# Mutational analysis of a minibinder against a COQ10 START domain protein

Target, Coenzyme Q-binding protein COQ10 START domain-containing protein: MKRYFEHHVPHLPDRMFALVADLEAYPRFIPNCKAMSVRGENGSPNVRYAKMTLSFGPVTQAYTSKVTLDPAARTISAKATDGPFAYLDSVWSFEPEGMGTRIRFEIDFKISNPLIAAVAEPAFAAKQQEILDAFVEEADRRYGD

Starting binder, 63 residues: SEDLEELREAREMLKYMKREPIEAMRKGKVRNIEAAKELIRILDKSIEKAEKLIEELEEEEEQ

Predicted structure:
Amino acid sequence: MKRYFEHHVPHLPDRMFALVADLEAYPRFIPNCKAMSVRGENGSPNVRYAKMTLSFGPVTQAYTSKVTLDPAARTISAKATDGPFAYLDSVWSFEPEGMGTRIRFEIDFKISNPLIAAVAEPAFAAKQQEILDAFVEEADRRYGD
Amino acid sequence: SEDLEELREAREMLKYMKREPIEAMRKGKVRNIEAAKELIRILDKSIEKAEKLIEELEEEEEQ
């Protein structure tokens, strides 16, 4: 399942890149994110392995993504390496637009269990808008209007 | 069964996911009210579908 989002923010592209790259901060502002555990990769300073722990009341889920930072292109991509997904691939990009940024977010995913996919994929896709909004709100908080 | 247990867990996750946008709307703290309404509508459909599949599997396992 593929989804695409874009939004204009009045913050510079390098600031937006830095915010989304600030993986260990996610539990403070990303809905349902209980914890982040982030490790680097030797010889690859722009690669991170990020384990996100999500909490939904008594239910806890976790998955690890390989995150690739590209400061020159101002992109952040992620590929899930475990968890409930057959695949989960995402790309953020931060394009200059006026005095701010055109944020673009693309996600493509498939839940491995077809029964769970049938009930949960539309909700997971819709959740991505809430996550985008959380980043916009955190940018406003950090950088001001 | 494992599928039935996973479906019940997914239903509980979906129900919990619905609480957050509802509470935010009640408090007047929603920046994007149309996105919150859309998420709630989709969650209602997902929960309904999960409940139907749970009932179907429960009936099959009673045989």

The binder's two helices lie against a helical stretch of the target that runs from nonpolar Leu115, Ile116 and Val119 through Pro122 and Ala126 to acidic Glu130, Glu137 and Asp140. The first binder helix also meets the target's strand residues Phe56, Val59 and Gln61 and its loop residues Asn32 and Asn113.

All structures and effects come from comparing computed models of the complex, and none is measured. Each variant is compared with the parent sequence, the best design up to that point. Mutations always refer to the binder.

## 1. Positions 3, 7 and 9

Asp3 to Glu, Leu7 to Pro and Glu9 to Phe, all in the first helix, send computed binding sharply down. Glu3 lacks the hydrogen bond to target Asn113, while Phe9 still rests on target Val59. Leu7 covered target Leu115, Ile116 and Val119, but Pro7 reaches only Ile116. Proline also strains helices, making it the likeliest cause.

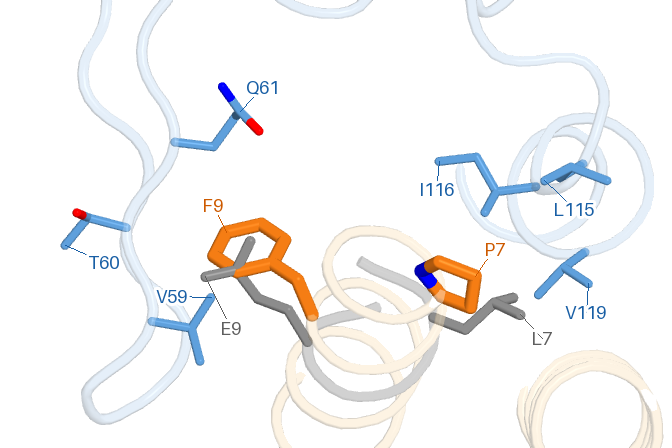
Leu7 to Pro and Glu9 to Phe near target Val59, Leu115, Ile116 and Val119, with old side chains gray, new ones orange and target residues blue. Only one of the repeated predictions is pictured each time, with dashes for its possible hydrogen bonds; the text counts only contacts that most of the models share.

## 2. Positions 3, 9 and 12

With Asp3 to Asn, Glu9 to Thr and Glu12 to Thr, the variant comes out ahead in the prediction. Asn3 keeps the hydrogen bond to target Asn113, and Thr9 stays on target Val59. Thr12 packs against target Pro58 and Val59, where glutamate only grazed Val59. Removing three charges beside nonpolar surface may help, although their contributions cannot be separated. This variant becomes the parent sequence.

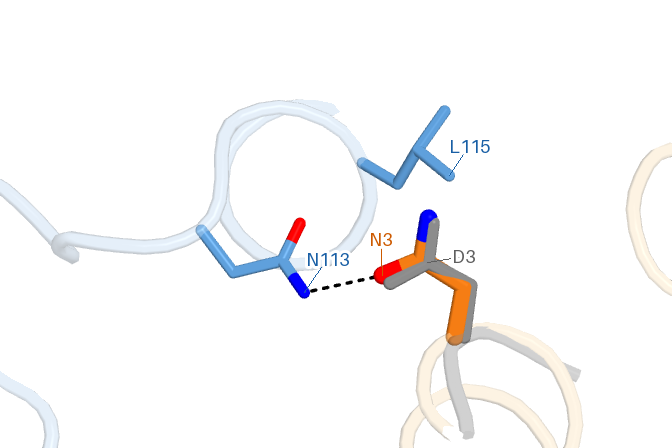
Asp3 to Asn beside target Asn113 and Leu115.

## 3. Positions 6 and 22

Glu6 to Gln and Ile22 to Glu leave the score about level. Gln6 preserves the hydrogen bond to target Asn113 and the contact with Ile116, so the charge appears dispensable. Position 22 has no stable target contact in either form.

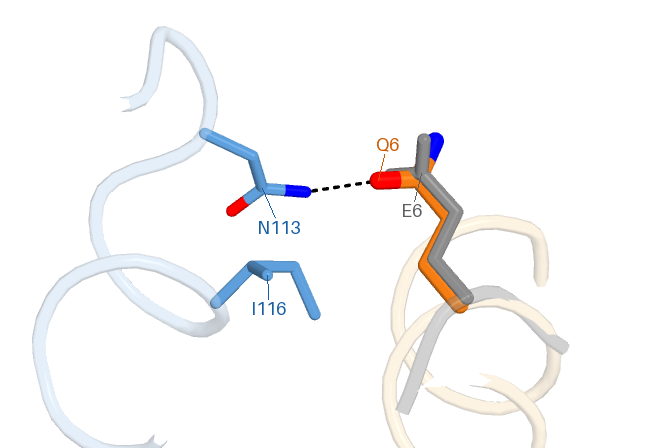
Glu6 to Gln beside target Asn113 and Ile116.

## 4. Positions 6 and 57

The predicted effect of Glu6 to Met with Leu57 to Met is neutral. Met6 lies against target Asn113 and Ile116, its packing perhaps replacing the lost hydrogen bond. In the second helix, position 57 gives up only a marginal contact with target Leu115.

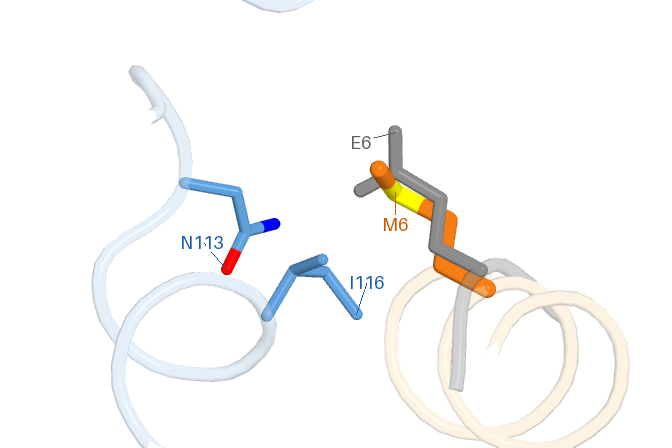
Glu6 to Met beside target Asn113 and Ile116.

## 5. Positions 3 and 46

The variant combining Asn3 to Tyr and Ser46 to Lys scores far below the parent sequence. No reliable binding arrangement emerges, so its contacts are unknown. In the parent sequence, Asn3 bonds to target Asn113 and Ser46 to the backbone of target Val119. Such a close backbone approach may leave no room for lysine, though tyrosine could also contribute.

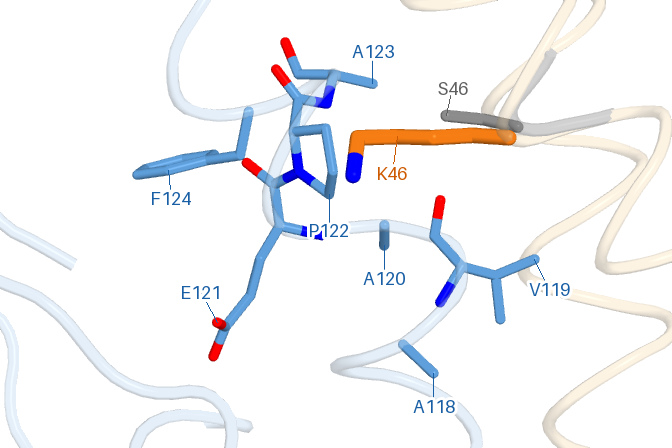
Ser46 to Lys, overlaid on the earlier design's pose, near target Ala118 through Phe124.

## 6. Positions 16, 21 and 39

Tyr16 to Ile, Pro21 to Lys and Leu39 to Ala produce no clear change in computed binding. Ile16 retains target Phe56 but loses Gly57 and Pro58, and Ala39 only brushes target Ala126. Lys21 forms a salt bridge with target Glu130, which may offset the reduced packing.

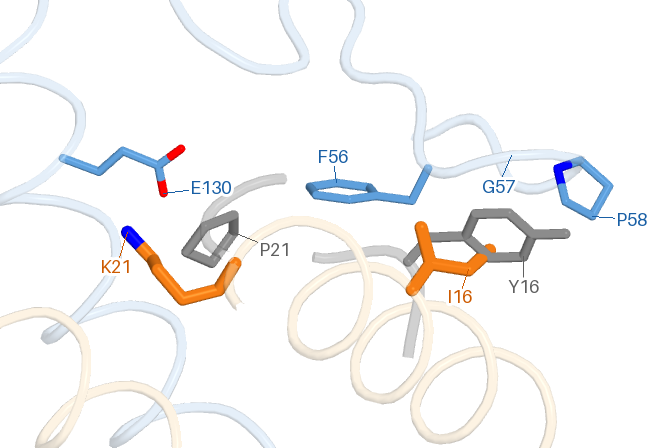
Tyr16 to Ile and Pro21 to Lys with target Phe56, Gly57, Pro58 and Glu130.

## 7. Positions 10 and 34

Computed binding goes up with Ala10 to Leu and Glu34 to Pro. Ala10 touched target Ile116, whereas Leu10 extends to Val119 and Ala120, a patch that plausibly suits a larger nonpolar side chain. Binder Leu7 and Leu53 gain contact with target Leu115, and binder Asn32 with target Asp133. Position 34 stays off the interface, but an indirect contribution remains possible. Both mutations enter the parent sequence.

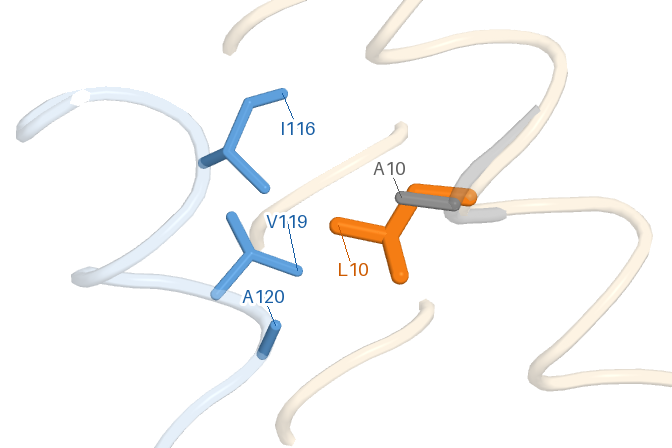
Ala10 to Leu with target Ile116, Val119 and Ala120.

## 8. Positions 46, 50 and 57

Ser46 to Asn, Ala50 to His and Leu57 to Thr, all in the second helix, have a negative predicted effect. Asn46 loses the backbone hydrogen bond to target Val119, His50 presses against that same residue, and Thr57 is out of contact. Binder Asn3 also loses its bond to target Asn113, suggesting that the added bulk shifts the binder.

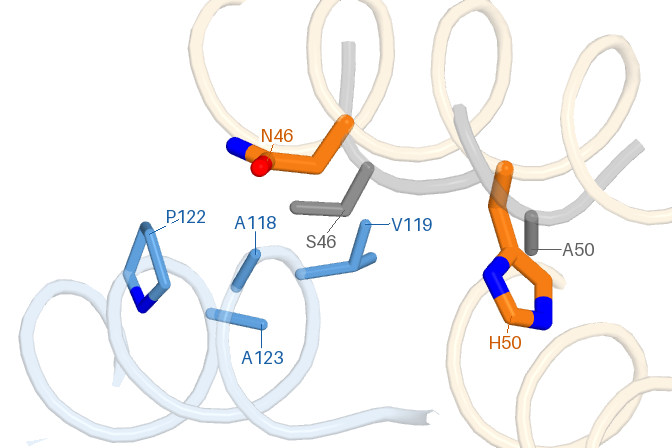
Ser46 to Asn and Ala50 to His near target Ala118, Val119, Pro122 and Ala123.

## 9. Positions 6, 38 and 42

Glu6 to Gln, Glu38 to Phe and Ile42 to Val come out even with the parent sequence in the prediction. The smaller Val42 still reaches target Pro122 and Ala126, and Phe38 adds a contact with Ala126. Gln6 stays on target Ile116, this time without bonding to Asn113.

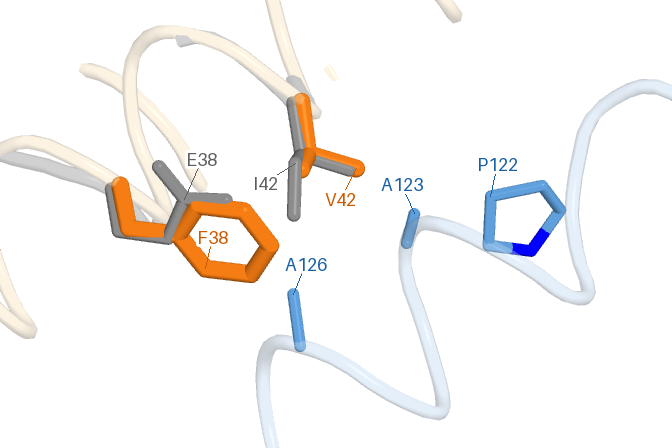
Ile42 to Val and Glu38 to Phe with target Pro122, Ala123 and Ala126.

## 10. Positions 10 and 53

The variant with Leu10 to Asp and Leu53 to Met is far inferior by the score. The binder's placement becomes too uncertain to assign contacts. Aspartate would put a charge where leucine met target Val119 and Ala120, probably a greater disturbance than substituting nonpolar methionine beside target Leu115.

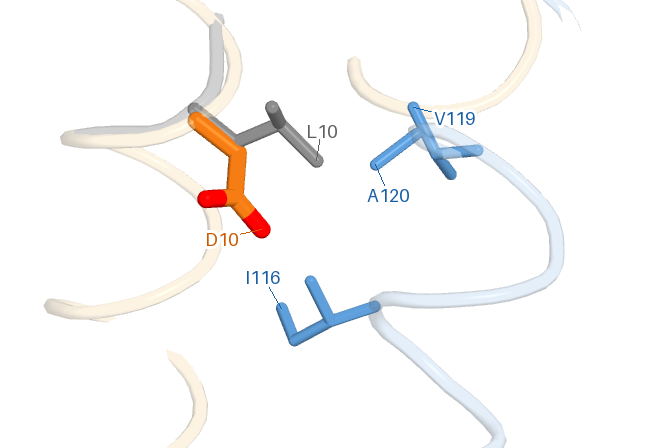
Leu10 to Asp, overlaid on the earlier design's pose, near target Ile116, Val119 and Ala120.

## 11. Positions 20 and 37

After Glu20 to Gln and Lys37 to Arg, computed binding is essentially unchanged. Gln20 loses the hydrogen bond to target Asn32 but also removes a negative charge near target Glu130, and these effects may cancel. Neither side chain at position 37 holds a target contact.

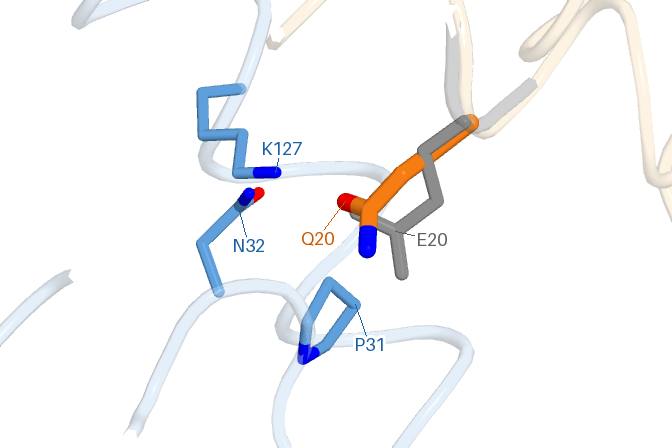
Glu20 to Gln near target Pro31, Asn32 and Lys127.

## 12. Positions 7, 20 and 49

Leu7 to Ile, Glu20 to Gln and Lys49 to Pro put the variant behind in the prediction. Ile7 keeps target Ile116 but loses Leu115, while Pro49 keeps target Val119 but loses Ala118. Since Gln20 was tolerated in variant 11, the thinner packing or a proline within the second helix is the more likely cause.

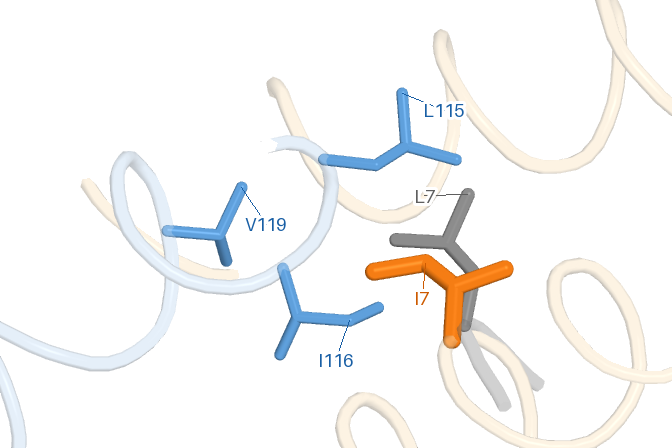
Leu7 to Ile with target Leu115, Ile116 and Val119.

## 13. Positions 13, 32 and 49

Met13 to Ile, Asn32 to Leu and Lys49 to Tyr score on a par with the parent sequence. Ile13 maintains contact with target Phe56, Val59 and Gln61, as does Tyr49 with target Ala118 and Val119. In the binder's loop, Leu32 trades a hydrogen bond to target Asp133 for packing across Asp133 and Glu137, and neighbouring Arg31 gains a salt bridge to Glu137.

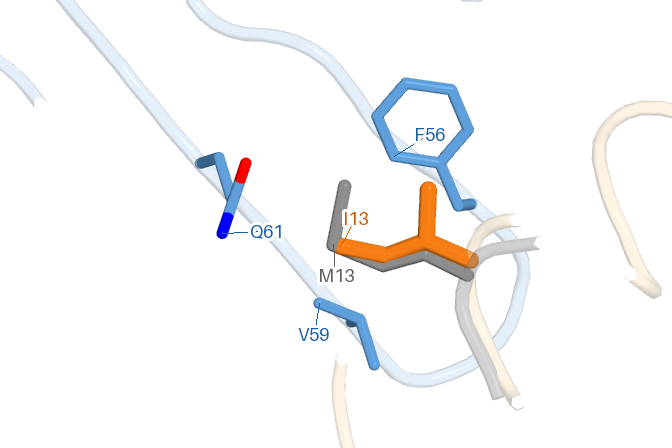
Met13 to Ile with target Phe56, Val59 and Gln61.

## 14. Positions 6 and 32

Pairing Glu6 to Met with Asn32 to Asp brings computed binding down. Met6 touches target Ile116 but no longer bonds to Asn113, and Asp32 loses contact with target Asp133 altogether. Met6 was tolerated in variant 4, on an earlier parent sequence, so repulsion between the two aspartates is the more plausible explanation.

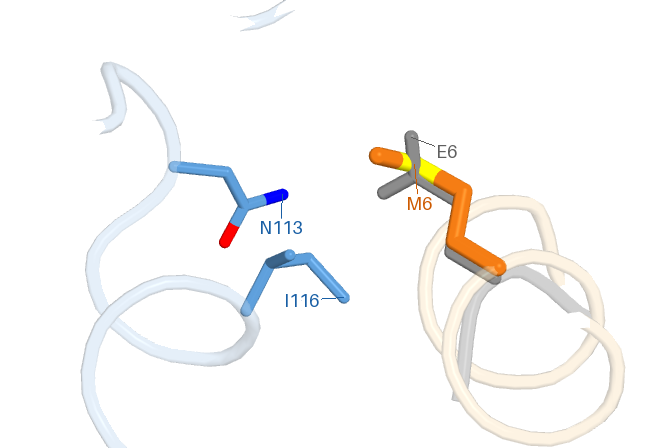
Glu6 to Met beside target Asn113 and Ile116.

## 15. Positions 31 and 50

For Arg31 to Tyr with Ala50 to Tyr, the predicted effect is strongly negative. Tyr31 stays against target Glu137 but cannot form the salt bridge to Asp140. Tyr50 gains packing on target Ile116 and Val119 and a hydrogen bond to the Ile116 backbone. However, binder Asn3, Glu6 and Leu10 each lose an interaction nearby, as though the ring displaces the first helix. Either mutation could account for the drop.

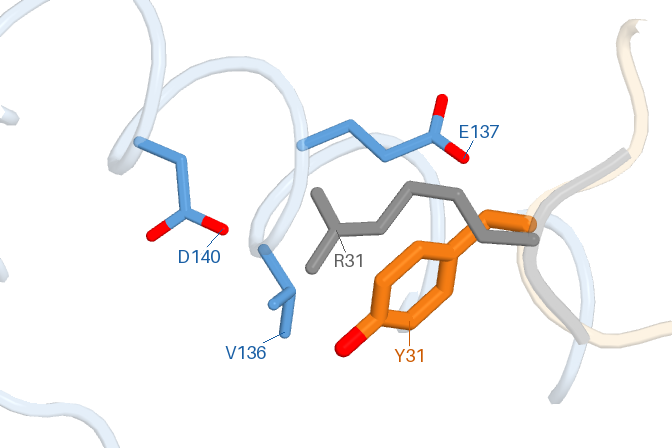
Arg31 to Tyr near target Val136, Glu137 and Asp140.

## 16. Positions 20 and 39

The combination of Glu20 to Gln and Leu39 to Ser scores below the parent sequence. Gln20 exchanges its bond to target Asn32 for contacts with Pro31 and Glu130. Leu39 covered target Ala126 and Glu130, whereas Ser39 only skims Ala126, and binder Asn32 detaches from target Asp133. Lost packing alone is an incomplete explanation, because Ala39 was tolerated in variant 6, although alongside a new salt bridge.

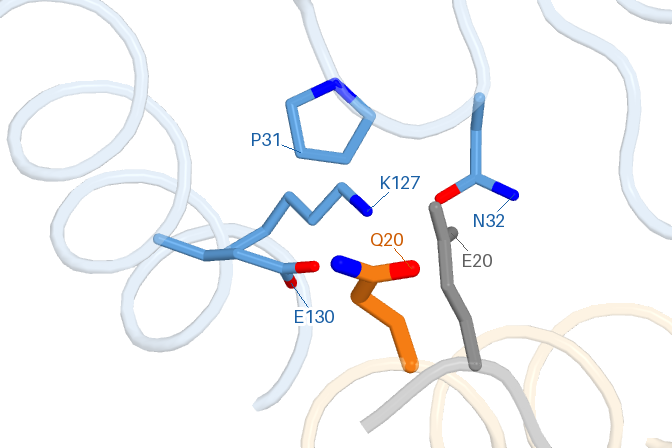
Glu20 to Gln near target Pro31, Asn32, Lys127 and Glu130.

## 17. Positions 3 and 21

Asn3 to Leu and Pro21 to Tyr make little difference to the score. Leu3 packs against target Leu115 and Ile116, while binder positions 3 and 6 both lose their bonds to target Asn113. Tyr21 adds a hydrogen bond to target Lys127 and rests on Glu130, so gains and losses may balance.

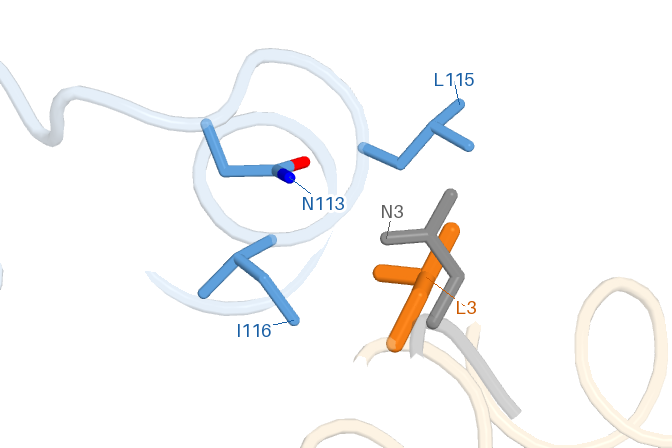
Asn3 to Leu with target Asn113, Leu115 and Ile116.

## 18. Positions 6, 7 and 10

Glu6 to Trp, Leu7 to Trp and Leu10 to Ile come out far behind in the prediction. Trp7 spans target Leu115, Ile116 and Val119, and Trp6 touches Ile116, but Ile10 loses its firm contact with target Val119 and Ala120. Both hydrogen bonds to target Asn113 disappear, as does the one to Asp133. Two adjacent tryptophans are probably too bulky for the helix to seat as before.

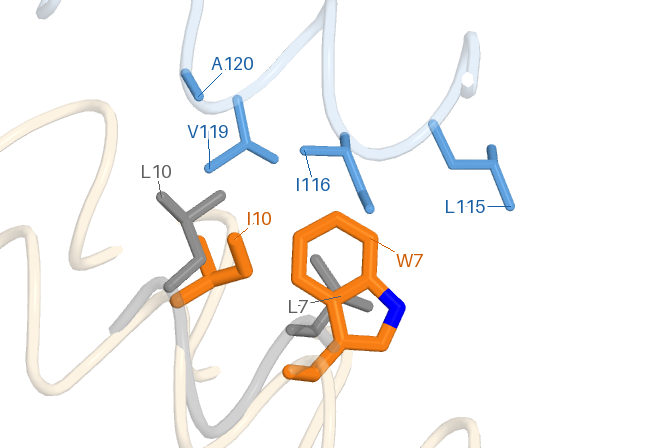
Leu7 to Trp and Leu10 to Ile with target Leu115, Ile116, Val119 and Ala120.

## 19. Positions 6 and 10

With Glu6 to Gln and Leu10 to Val, computed binding holds steady. Gln6 keeps its hydrogen bond to target Asn113. Val10 settles on target Ile116 instead of Val119 and Ala120, suggesting that position 10 can use either part of the nonpolar patch.

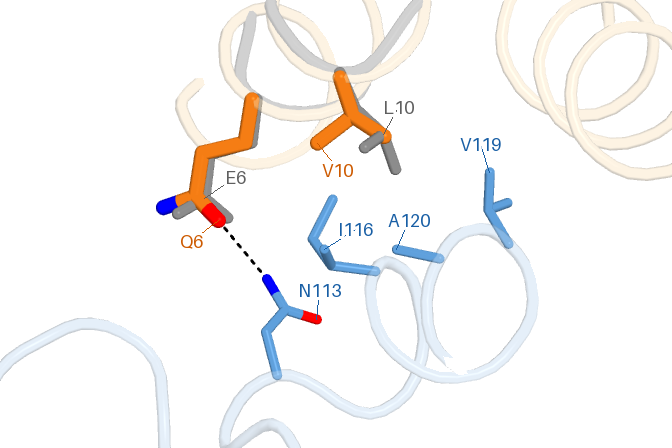
Leu10 to Val and Glu6 to Gln with target Asn113, Ile116, Val119 and Ala120.

## Final design

Variant 7 is the best overall and is superior to the starting design by the score, with a confidently predicted interface. It carries Asp3 to Asn, Glu9 to Thr, Ala10 to Leu, Glu12 to Thr and Glu34 to Pro.

Final sequence: SENLEELRTLRTMLKYMKREPIEAMRKGKVRNIPAAKELIRILDKSIEKAEKLIEELEEEEEQ

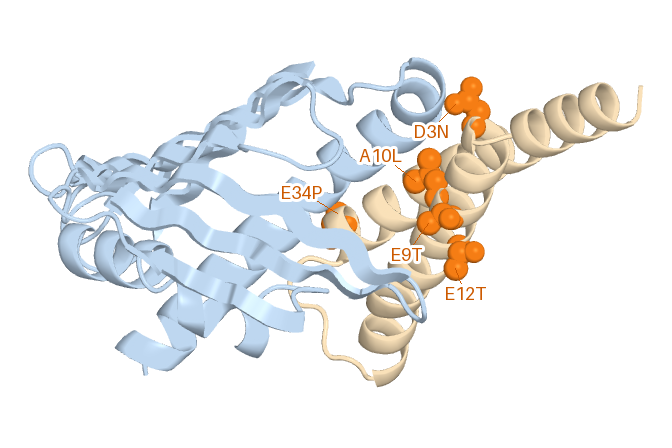
The final complex, with the target pale blue, the binder pale orange and side chains that differ from the start as orange spheres.

## What the predictions favor

Because every variant combines mutations, the preferences at single positions are inferences. The core of the interface appears to be the target's Leu115, Ile116, Val119 and Ala120. Against it, the predictions favor leucine at binder position 7, a medium nonpolar residue such as leucine or valine at 10, and small residues at 46 and 50, with Ser46 bonding to the target backbone.

Around this core, binder positions 3 and 6 suit side chains that can bond to target Asn113, although leucine and methionine, respectively, can be tolerated. Threonines at 9 and 12 and nonpolar residues at 13 and 16 fit the target surface around Phe56 and Val59. Nonpolar residues at 39 and 42 cover target Ala126 and Pro122. Facing the target's acidic Asp133, Glu137 and Asp140, the predictions favor arginine at 31 and an uncharged residue at 32.

The changes to avoid are proline at helical positions 7 and 49, negative charge at 10 or 32, serine at 39, paired tryptophans at 6 and 7, and larger side chains at 46 and 50. Extra contacts from a bulky residue bring no predicted benefit here when neighbouring interactions are lost with them.